User: I'd like to understand the surface this nanobody covers on its target, the DUF3024 domain-containing protein from Cohnella xylanilytica. Here are the starting sequences, with residues numbered by simply counting along each chain.

Target: MTDYVEQKVPKHVRDQMRLNFKIRGNNVTLVEERPAFRSEQWVELDRAQFRLDENKWKVYWRDSRNKWHWIEEIAPDEDFEKQLRIVDQDQTGLFWG

Starting binder: DVQLVESGGGLVQPGGSLRLSCAASGRSISDLPMGWFRQAPGKEREFVVAIFSGGSTLDAVSLEGRFTISRDNAKNTVYLQINSLRPEDTAVYYCASVGLTASSSGGVEVVADYWGQGTLVTVSS

In silico complex, binder last:
Amino acid sequence: MTDYVEQKVPKHVRDQMRLNFKIRGNNVTLVEERPAFRSEQWVELDRAQFRLDENKWKVYWRDSRNKWHWIEEIAPDEDFEKQLRIVDQDQTGLFWG
Amino acid sequence: DVQLVESGGGLVQPGGSLRLSCAASGRSISDLPMGWFRQAPGKEREFVVAIFSGGSTLDAVSLEGRFTISRDNAKNTVYLQINSLRPEDTAVYYCASVGLTASSSGGVEVVADYWGQGTLVTVSS
Repeated sequence: MTDYVEQKVPKHVRDQMRLNFKIRGNNVTLVEERPAFRSEQWVELDRAQFRLDENKWKVYWRDSRNKWHWIEEIAPDEDFEKQLRIVDQDQTGLFWG
Repeated sequence: DVQLVESGGGLVQPGGSLRLSCAASGRSISDLPMGWFRQAPGKEREFVVAIFSGGSTLDAVSLEGRFTISRDNAKNTVYLQINSLRPEDTAVYYCASVGLTASSSGGVEVVADYWGQGTLVTVSS
């Protein structure tokens, strides 16, 4: 598929970019989904992971080698929305950069 | 305290579409996770979809993208767009505030704190 007949792509790209959560066991992963360049395939980018441990959410980031690391500077907290806001605000570019 | 009132239910034909509304009052929903559940006759209430304060969503896996949640913070209102309606979608649809918590059987579950009265969607057979 060329990038071309689809020159109305700004709406196409906007309509296809999604942020969603995927739950597996105690892990909630924040996933960004978007179409791959020049492809009909979707790309999934795992942006952050929230792990429920003893009724509190720990926040993890993913390094360039696809390994998850607990962020000890973010105190575990029962409030999922609080942890999500820290990720959304991402002052250092750790999650979205 | 938040009060939730659903509207937009009614009788529709298979293959049709419907948009439900959930007007909230008593507090702003801008930073409150919101979601939709439904209860078909003789069945337990089941989770459909949720939206979190940053705009990220969580969908029930079994519904395969036919249900889209959105939010208009200026109107303090949450919407559910239901497409390609099927007879099995007949249910009372409830708006709710939601959260994620530990399940007693392990893992994570979606829970609801505040509920609306529900709005009935009937898809003709």

What does the binder meet there?

Reply: Mostly a greasy patch with polar edges. Strands of the target offer Leu19, Phe21, Ile23, Val28, Leu52 and Trp57, a helix adds Phe80 and the acidic Glu81, and a loop contributes Gly25 and Asn26. The binder's Pro33 (CDR1) rests on Glu81. In CDR2, Phe52 covers Phe21, Phe80 and Glu81, Ser53 hydrogen-bonds to Glu81, Ser56 and Leu58 lie along the strands, and Thr57 pairs backbone to backbone with Leu19 and Phe21. In CDR3, Leu100 and Val108 fill the greasy patch, while Gly107 holds Asn26 through its backbone. All of this is modelled: the poses are predicted, and each change in binding is a computed score of those poses, not a laboratory measurement.

User: Let's start in CDR3. Should I expect p.Ala102Val to leave binding to the target intact, or change it?

Reply: Ala102 only grazes the target's Leu52 and Asn55. The model expects a change for the worse, and a large one. It finds no pose it trusts for Val102, so there are no new contacts to read. Perhaps the bulkier side chain is poorly accommodated. The template stays as it is.

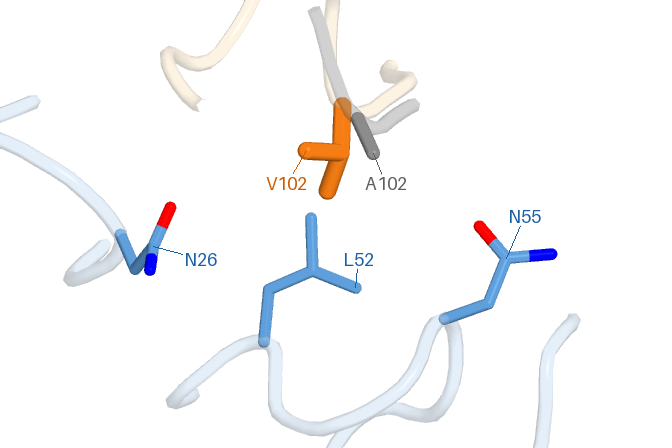
The p.Ala102Val replacement laid onto the earlier pose, with the old side chain in gray, the new one in orange and the target's Asn26, Leu52 and Asn55 in blue. Only one of the repeated predictions is pictured each time, with dashes for its possible hydrogen bonds; the discussion ignores those that don't recur across predictions.

User: Explain what p.Ser53Tyr together with p.Leu100Val does to the binding of the binder.

Reply: Ser53 hydrogen-bonds to the target's Glu81, and Leu100 packs against Val28, Trp57 and Phe80. Together the replacements are predicted to impair binding severely, and the modelled interface becomes unreliable. Valine is smaller than leucine and may fill the greasy patch less well, but the pair can't show which replacement does the harm. The template is unchanged.

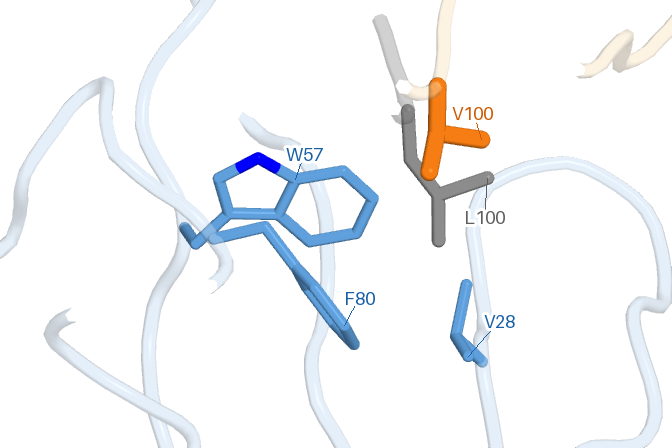
The p.Leu100Val replacement laid onto the earlier pose, beside the target's Val28, Trp57 and Phe80.

User: Is p.Gly107His a gain-of-affinity substitution?

Reply: Gly107 has no side chain, and its backbone hydrogen-bonds to the target's Asn26. The answer is no: predicted affinity drops steeply, with no dependable placement for His107. A likely reason is that a large ring is hard to fit where glycine sits close to the target. Gly107 stays in the template.

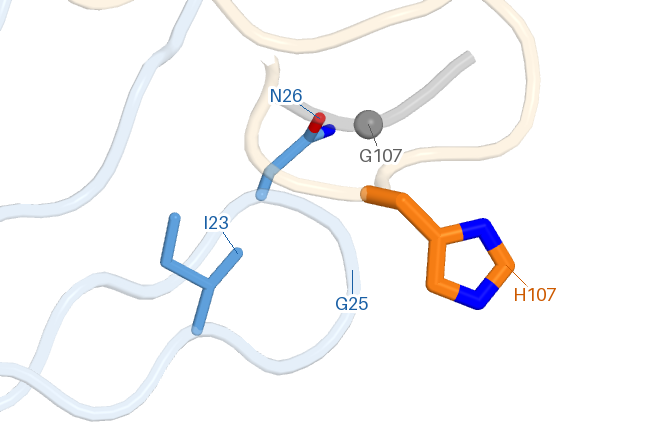
The p.Gly107His replacement laid onto the earlier pose, near the target's Ile23, Gly25 and Asn26.

User: Is p.Asp31Asn, in CDR1, deleterious to binding of the target?

Reply: Asp31 makes only slight contact with the target's Glu81. Yes, it is predicted to be strongly deleterious, and the model loses its confident pose. The swap removes a negative charge at nearly constant size, yet so light a contact doesn't explain so large a fall. The template keeps Asp31.

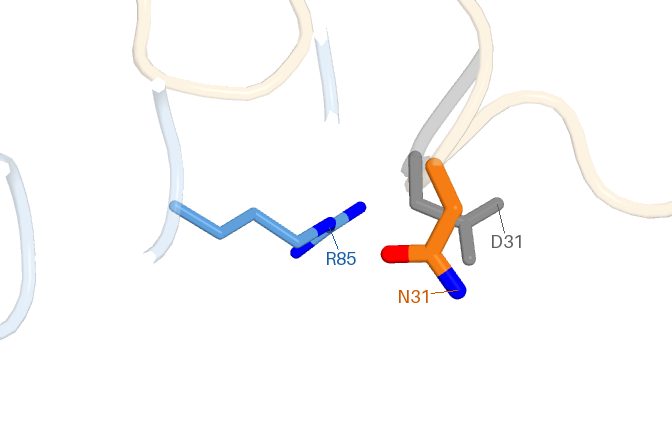
The p.Asp31Asn replacement laid onto the earlier pose, with the target's Arg85.

User: I wonder if you could help me understand the effect of p.Phe52Tyr plus p.Ala102Thr on how well the binder recognises the target.

Reply: Phe52 packs against the target's Phe21, Phe80 and Glu81, while Ala102 lightly touches Leu52 and Asn55. Predicted recognition suffers badly, and neither new residue can be placed with confidence. Both replacements add a hydroxyl near greasy surface, which may be unwelcome, but their effects can't be separated. Neither is kept.

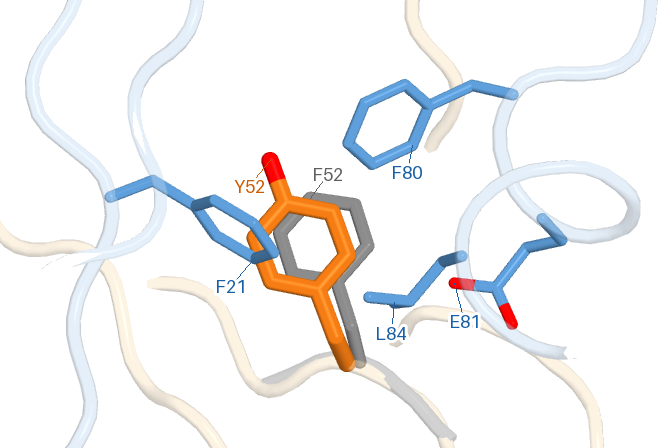
The p.Phe52Tyr replacement laid onto the earlier pose, with the target's Phe21, Phe80, Glu81 and Leu84.

User: Should I expect p.Pro33Arg with p.Gly99Thr to leave binding intact, or change it?

Reply: Pro33 packs on the target's Glu81, and Gly99 makes no steady contact. Expect a change for the worse, by a wide margin in the predictions. That is surprising, because Arg33 still packs on Glu81 and adds a salt bridge to it, and the binder's Thr57 gains a side-chain hydrogen bond to the backbone of Leu19. Thr99 still touches nothing steadily. The contacts don't account for the loss, and the template stands.

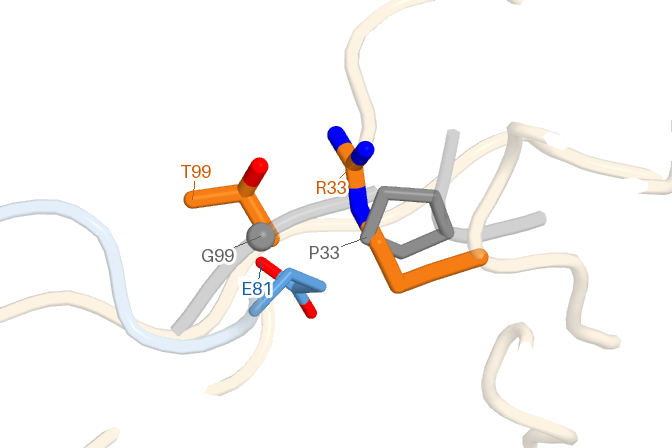
The p.Pro33Arg and p.Gly99Thr variant, shown at the target's Glu81.

User: Explain what p.Ser56Ala does to the binding of the binder.

Reply: Ser56 packs on the target's Leu19 and Phe21. The replacement is predicted to enhance binding, by a clear margin. Ala56 touches the same two residues, so the likely gain is in polarity: a hydroxyl no longer faces greasy neighbours. Ala56 joins the template for everything that follows.

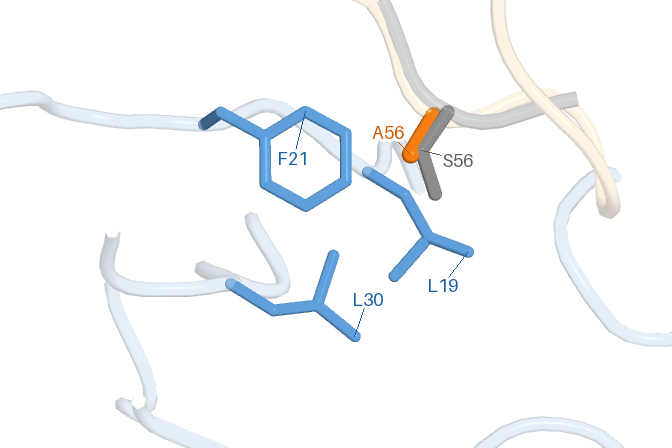
The p.Ser56Ala replacement beside the target's Leu19, Phe21 and Leu30.

User: With Ala56 in place, is p.Gly54Ile combined with p.Val110Phe a gain-of-affinity substitution?

Reply: Gly54 barely reaches the target's Leu19 and Asp88, and Val110 has no steady contact. No, predicted affinity is about the same. Ile54 now packs on Leu30, Leu84 and Asp88, and Phe110 on Ile23. Against that, the binder's Leu100 and Val108 both lose Val28, and Asp31 loses a backbone hydrogen bond to Arg85. Gains and losses may roughly cancel. Neither replacement is carried forward.

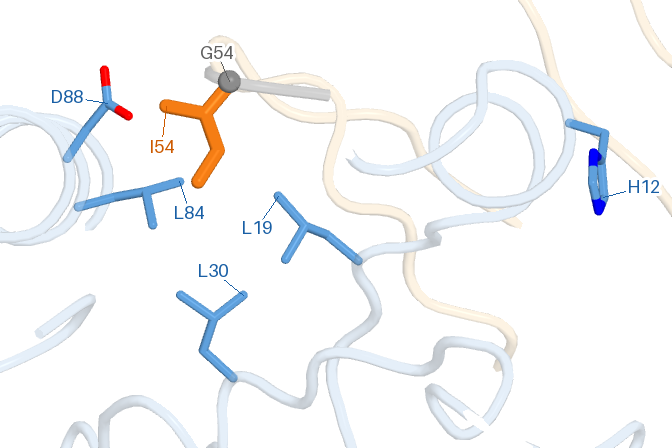
The p.Gly54Ile replacement among the target's His12, Leu19, Leu30, Leu84 and Asp88.

User: Is p.Val110Phe on its own deleterious to binding of the target?

Reply: Val110, again, has no steady contact to lose. Yes, it is predicted to be strongly deleterious, with no trustworthy pose. Since the pair with Ile54 held level, Ile54 probably offsets the cost of Phe110. The template keeps Val110.

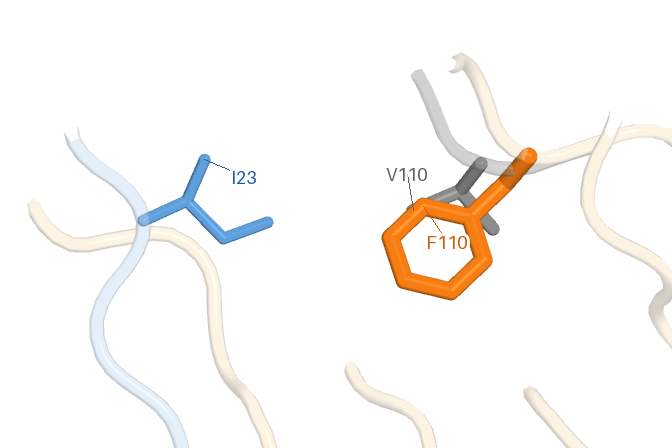
The p.Val110Phe replacement laid onto the earlier pose, near the target's Ile23.

User: I wonder if you could help me understand the effect of p.Pro33Leu on how well the binder recognises the target.

Reply: Pro33 packs on the target's Glu81. Predicted recognition suffers greatly. Leu33 only brushes Glu81, and Asp31 loses its backbone hydrogen bond to Arg85, although Val108 picks up Leu52. The weakened contact with Glu81 fits the result, since a greasy side chain gains little from an acid. Pro33 remains.

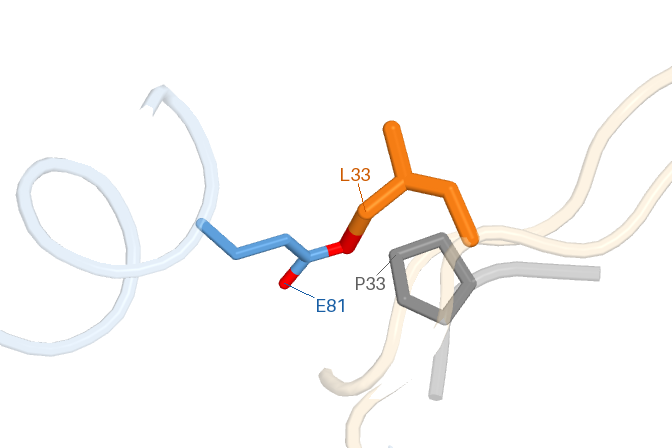
The p.Pro33Leu replacement beside the target's Glu81.

User: Should I expect p.Leu58Tyr to leave binding intact, or change it?

Reply: Leu58 packs on the target's Phe21 and Ile23. The predictions point to a change for the worse, and a big one, with no settled pose. Tyrosine is larger and carries a hydroxyl, either of which may suit this greasy spot poorly. Leu58 stays.

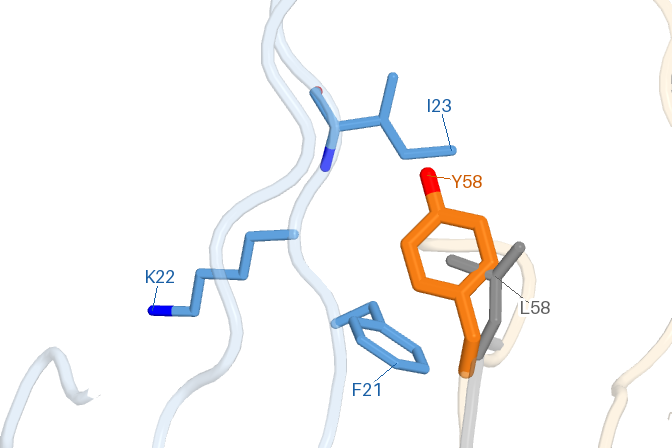
The p.Leu58Tyr replacement laid onto the earlier pose, with the target's Phe21, Lys22 and Ile23.

User: Explain what p.Pro33Ile with p.Ala56Ser does to the binding of the binder.

Reply: Pro33 packs on the target's Glu81, and Ala56 on Leu19 and Phe21. The pair is predicted to impair binding heavily, and the model can no longer place the interface with confidence. Ser56 sat in a confident pose in the starting design, so it seems unlikely to cause the whole collapse, but Ile33 isn't tested alone. The template keeps Pro33 and Ala56.

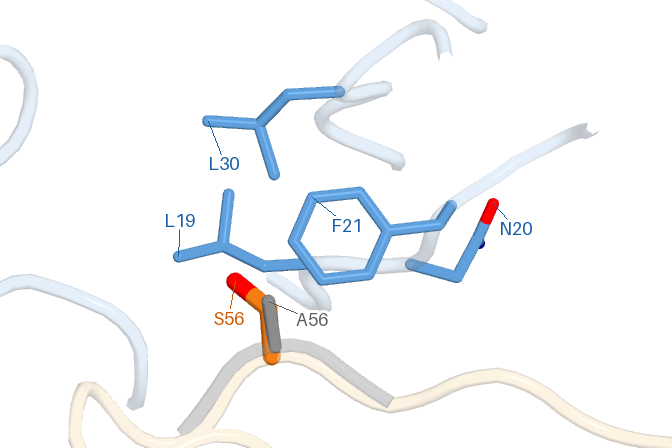
The p.Ala56Ser replacement laid onto the earlier pose, near the target's Leu19, Asn20, Phe21 and Leu30.

User: Is p.Gly54Asp a gain-of-affinity substitution?

Reply: Gly54 lightly touches the target's Leu19 and Asp88. No, it sharply reduces predicted affinity, and no reliable pose emerges. Asp54 would bring a negative charge near the like-charged Asp88, so repulsion is a reasonable suspicion. Gly54 stays for now.

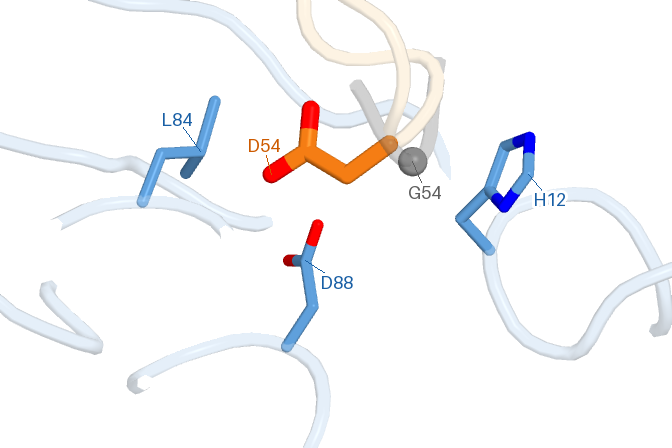
The p.Gly54Asp replacement laid onto the earlier pose, with the target's His12, Leu84 and Asp88.

User: Is p.Leu58Ser deleterious to binding of the target?

Reply: Leu58 packs on the target's Phe21 and Ile23. Yes, predicted binding is plainly worse, though the fall is smaller than with tyrosine here. Ser58 hardly meets either residue, and the whole pose shifts: Thr57 gains a hydrogen bond to Asn20, while Val108 trades Val28 for Leu52. Losing greasy bulk probably matters most. The template is unchanged.

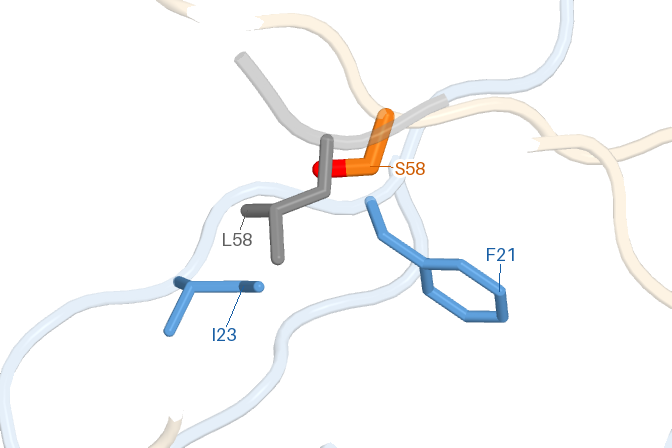
The p.Leu58Ser replacement beside the target's Phe21 and Ile23.

User: I wonder if you could help me understand the effect of p.Pro33His plus p.Thr57Arg on how well the binder recognises the target.

Reply: Pro33 packs on the target's Glu81. Thr57 pairs through its backbone with Leu19 and Phe21, and its side chain hydrogen-bonds to the backbone of Leu19. Predicted recognition suffers severely, with no pose to rely on. Arg57 gives up a compact side chain for a long, charged one, which may disturb that pairing, but His33 could be equally to blame. Neither is adopted.

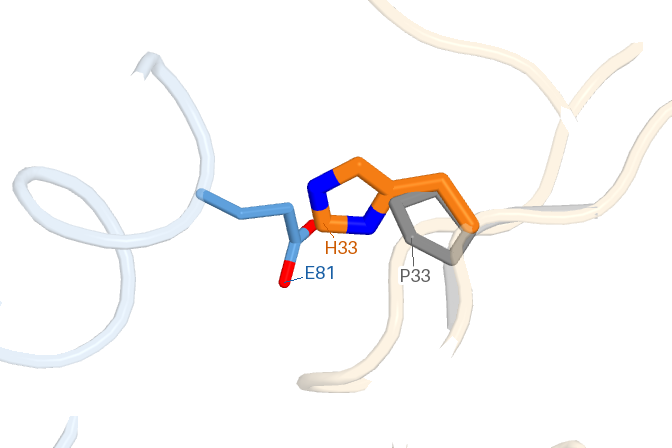
The p.Pro33His replacement laid onto the earlier pose, at the target's Glu81.

User: Should I expect p.Gly54Ile with p.Thr101Arg to leave binding intact, or change it?

Reply: Gly54 grazes the target's Leu19 and Asp88, and Thr101 grazes Leu52 and Trp57. Expect a change for the better, a clear one by the predictions. Ile54 packs on Thr2, Leu30, Leu84 and Asp88, and Val108 gains Leu52. Arg101 still only skims Leu52, and Asp31's backbone hydrogen bond to Arg85 is lost. Ile54's new greasy contact is the likelier source of the gain, though Arg101 isn't tested alone. Both replacements enter the template beside Ala56.

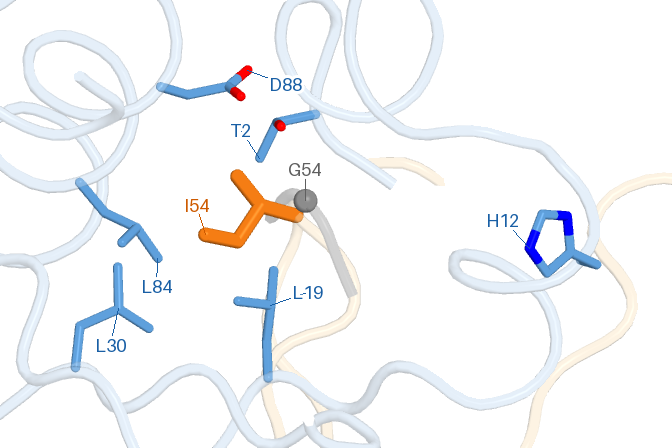
The p.Gly54Ile replacement among the target's Thr2, His12, Leu19, Leu30, Leu84 and Asp88.

User: On that updated template, explain what p.Leu58Phe with p.Gly107Glu does to the binding of the binder.

Reply: Leu58 packs on the target's Phe21 and Ile23, and Gly107's backbone hydrogen-bonds to Asn26. Together they are predicted to impair binding, by a plain margin. Phe58 keeps both of its neighbours, but Glu107 packs on Gly25 and the bond to Asn26 is gone. Ile54 exchanges Thr2 for Leu19, and Val108 loses Val28. The missing hydrogen bond may contribute, though the pair leaves the cause open. The template holds.

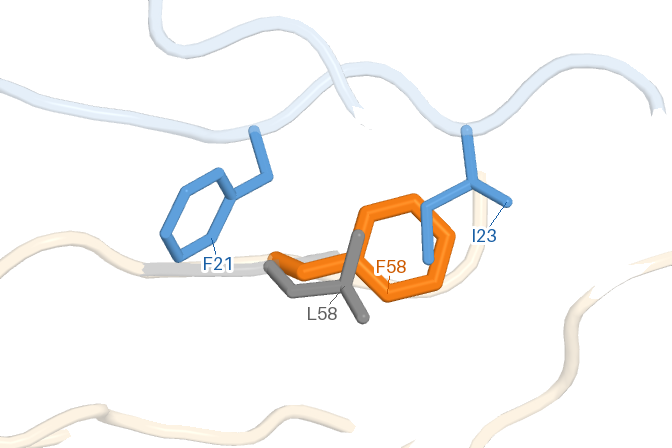
The p.Leu58Phe replacement beside the target's Phe21 and Ile23.

User: Is p.Phe52Tyr combined with p.Thr57Ser a gain-of-affinity substitution?

Reply: Phe52 now packs on the target's Phe21 and Phe80, and Thr57 pairs backbone to backbone with Leu19 and Phe21. No, predicted affinity falls a long way. Yet Tyr52 keeps its neighbours and adds Leu84, while Ser57 keeps the pairing and adds a hydrogen bond to Asn20. Ile54 loses Thr2 and Val108 loses Val28, but these modest losses don't explain so large a drop. Neither replacement is taken up.

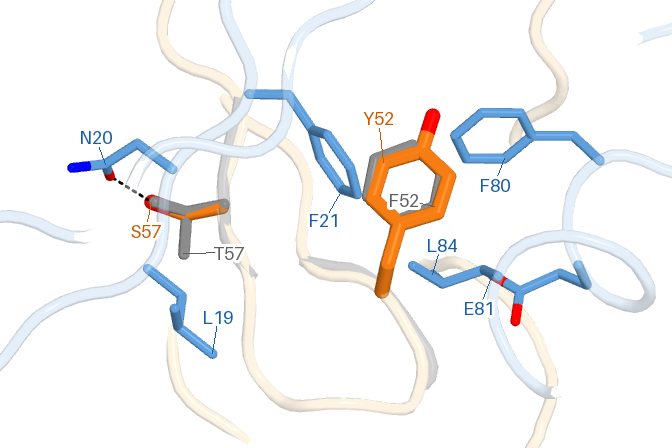
The p.Phe52Tyr and p.Thr57Ser variant, with the target's Leu19, Asn20, Phe21, Phe80, Glu81 and Leu84.

User: Which design comes out best overall?

Reply: The template carrying p.Gly54Ile, p.Ser56Ala and p.Thr101Arg. It is predicted to bind far better than the starting design, with a confident modelled interface, though whether it binds in reality is unknown.

Best design: DVQLVESGGGLVQPGGSLRLSCAASGRSISDLPMGWFRQAPGKEREFVVAIFSIGATLDAVSLEGRFTISRDNAKNTVYLQINSLRPEDTAVYYCASVGLRASSSGGVEVVADYWGQGTLVTVSS

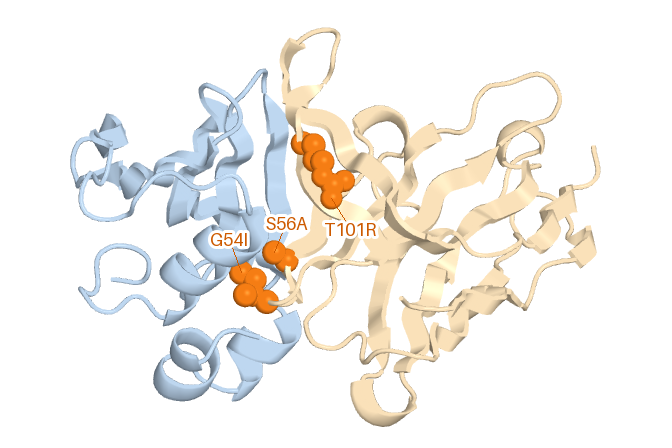
The whole final complex, with the target in pale blue, the binder in pale orange and the side chains that differ from the start as orange spheres.

User: So what does this target want from a binder?

Reply: The predictions favor greasy side chains over its strands and the neighbouring helix. At position 58, leucine does best: serine and tyrosine each lose ground alone, and phenylalanine does so alongside Glu107. Position 56 favors small, nonpolar alanine. Position 54 appears to reward isoleucine, which reaches Leu30 and Leu84, while aspartate near the target's Asp88 is best avoided. Phe52, Leu100 and Val108 fill the rest of the patch; tyrosine at 52 and valine at 100 appear only in losing pairs, so the case for keeping the originals is suggestive.

At the edges, keep Pro33 against Glu81. Leucine fails there alone, and arginine, isoleucine and histidine fail in pairs, so even a salt bridge is no guarantee. Keep Gly107, whose backbone holds Asn26: histidine fails alone and glutamate fails in a pair. Thr57's backbone pairing also looks worth protecting, though its replacements were never isolated. Finally, be wary of positions that seem idle. Asp31, Ala102 and Val110 touch little, yet changing any one of them alone is predicted to cost a great deal.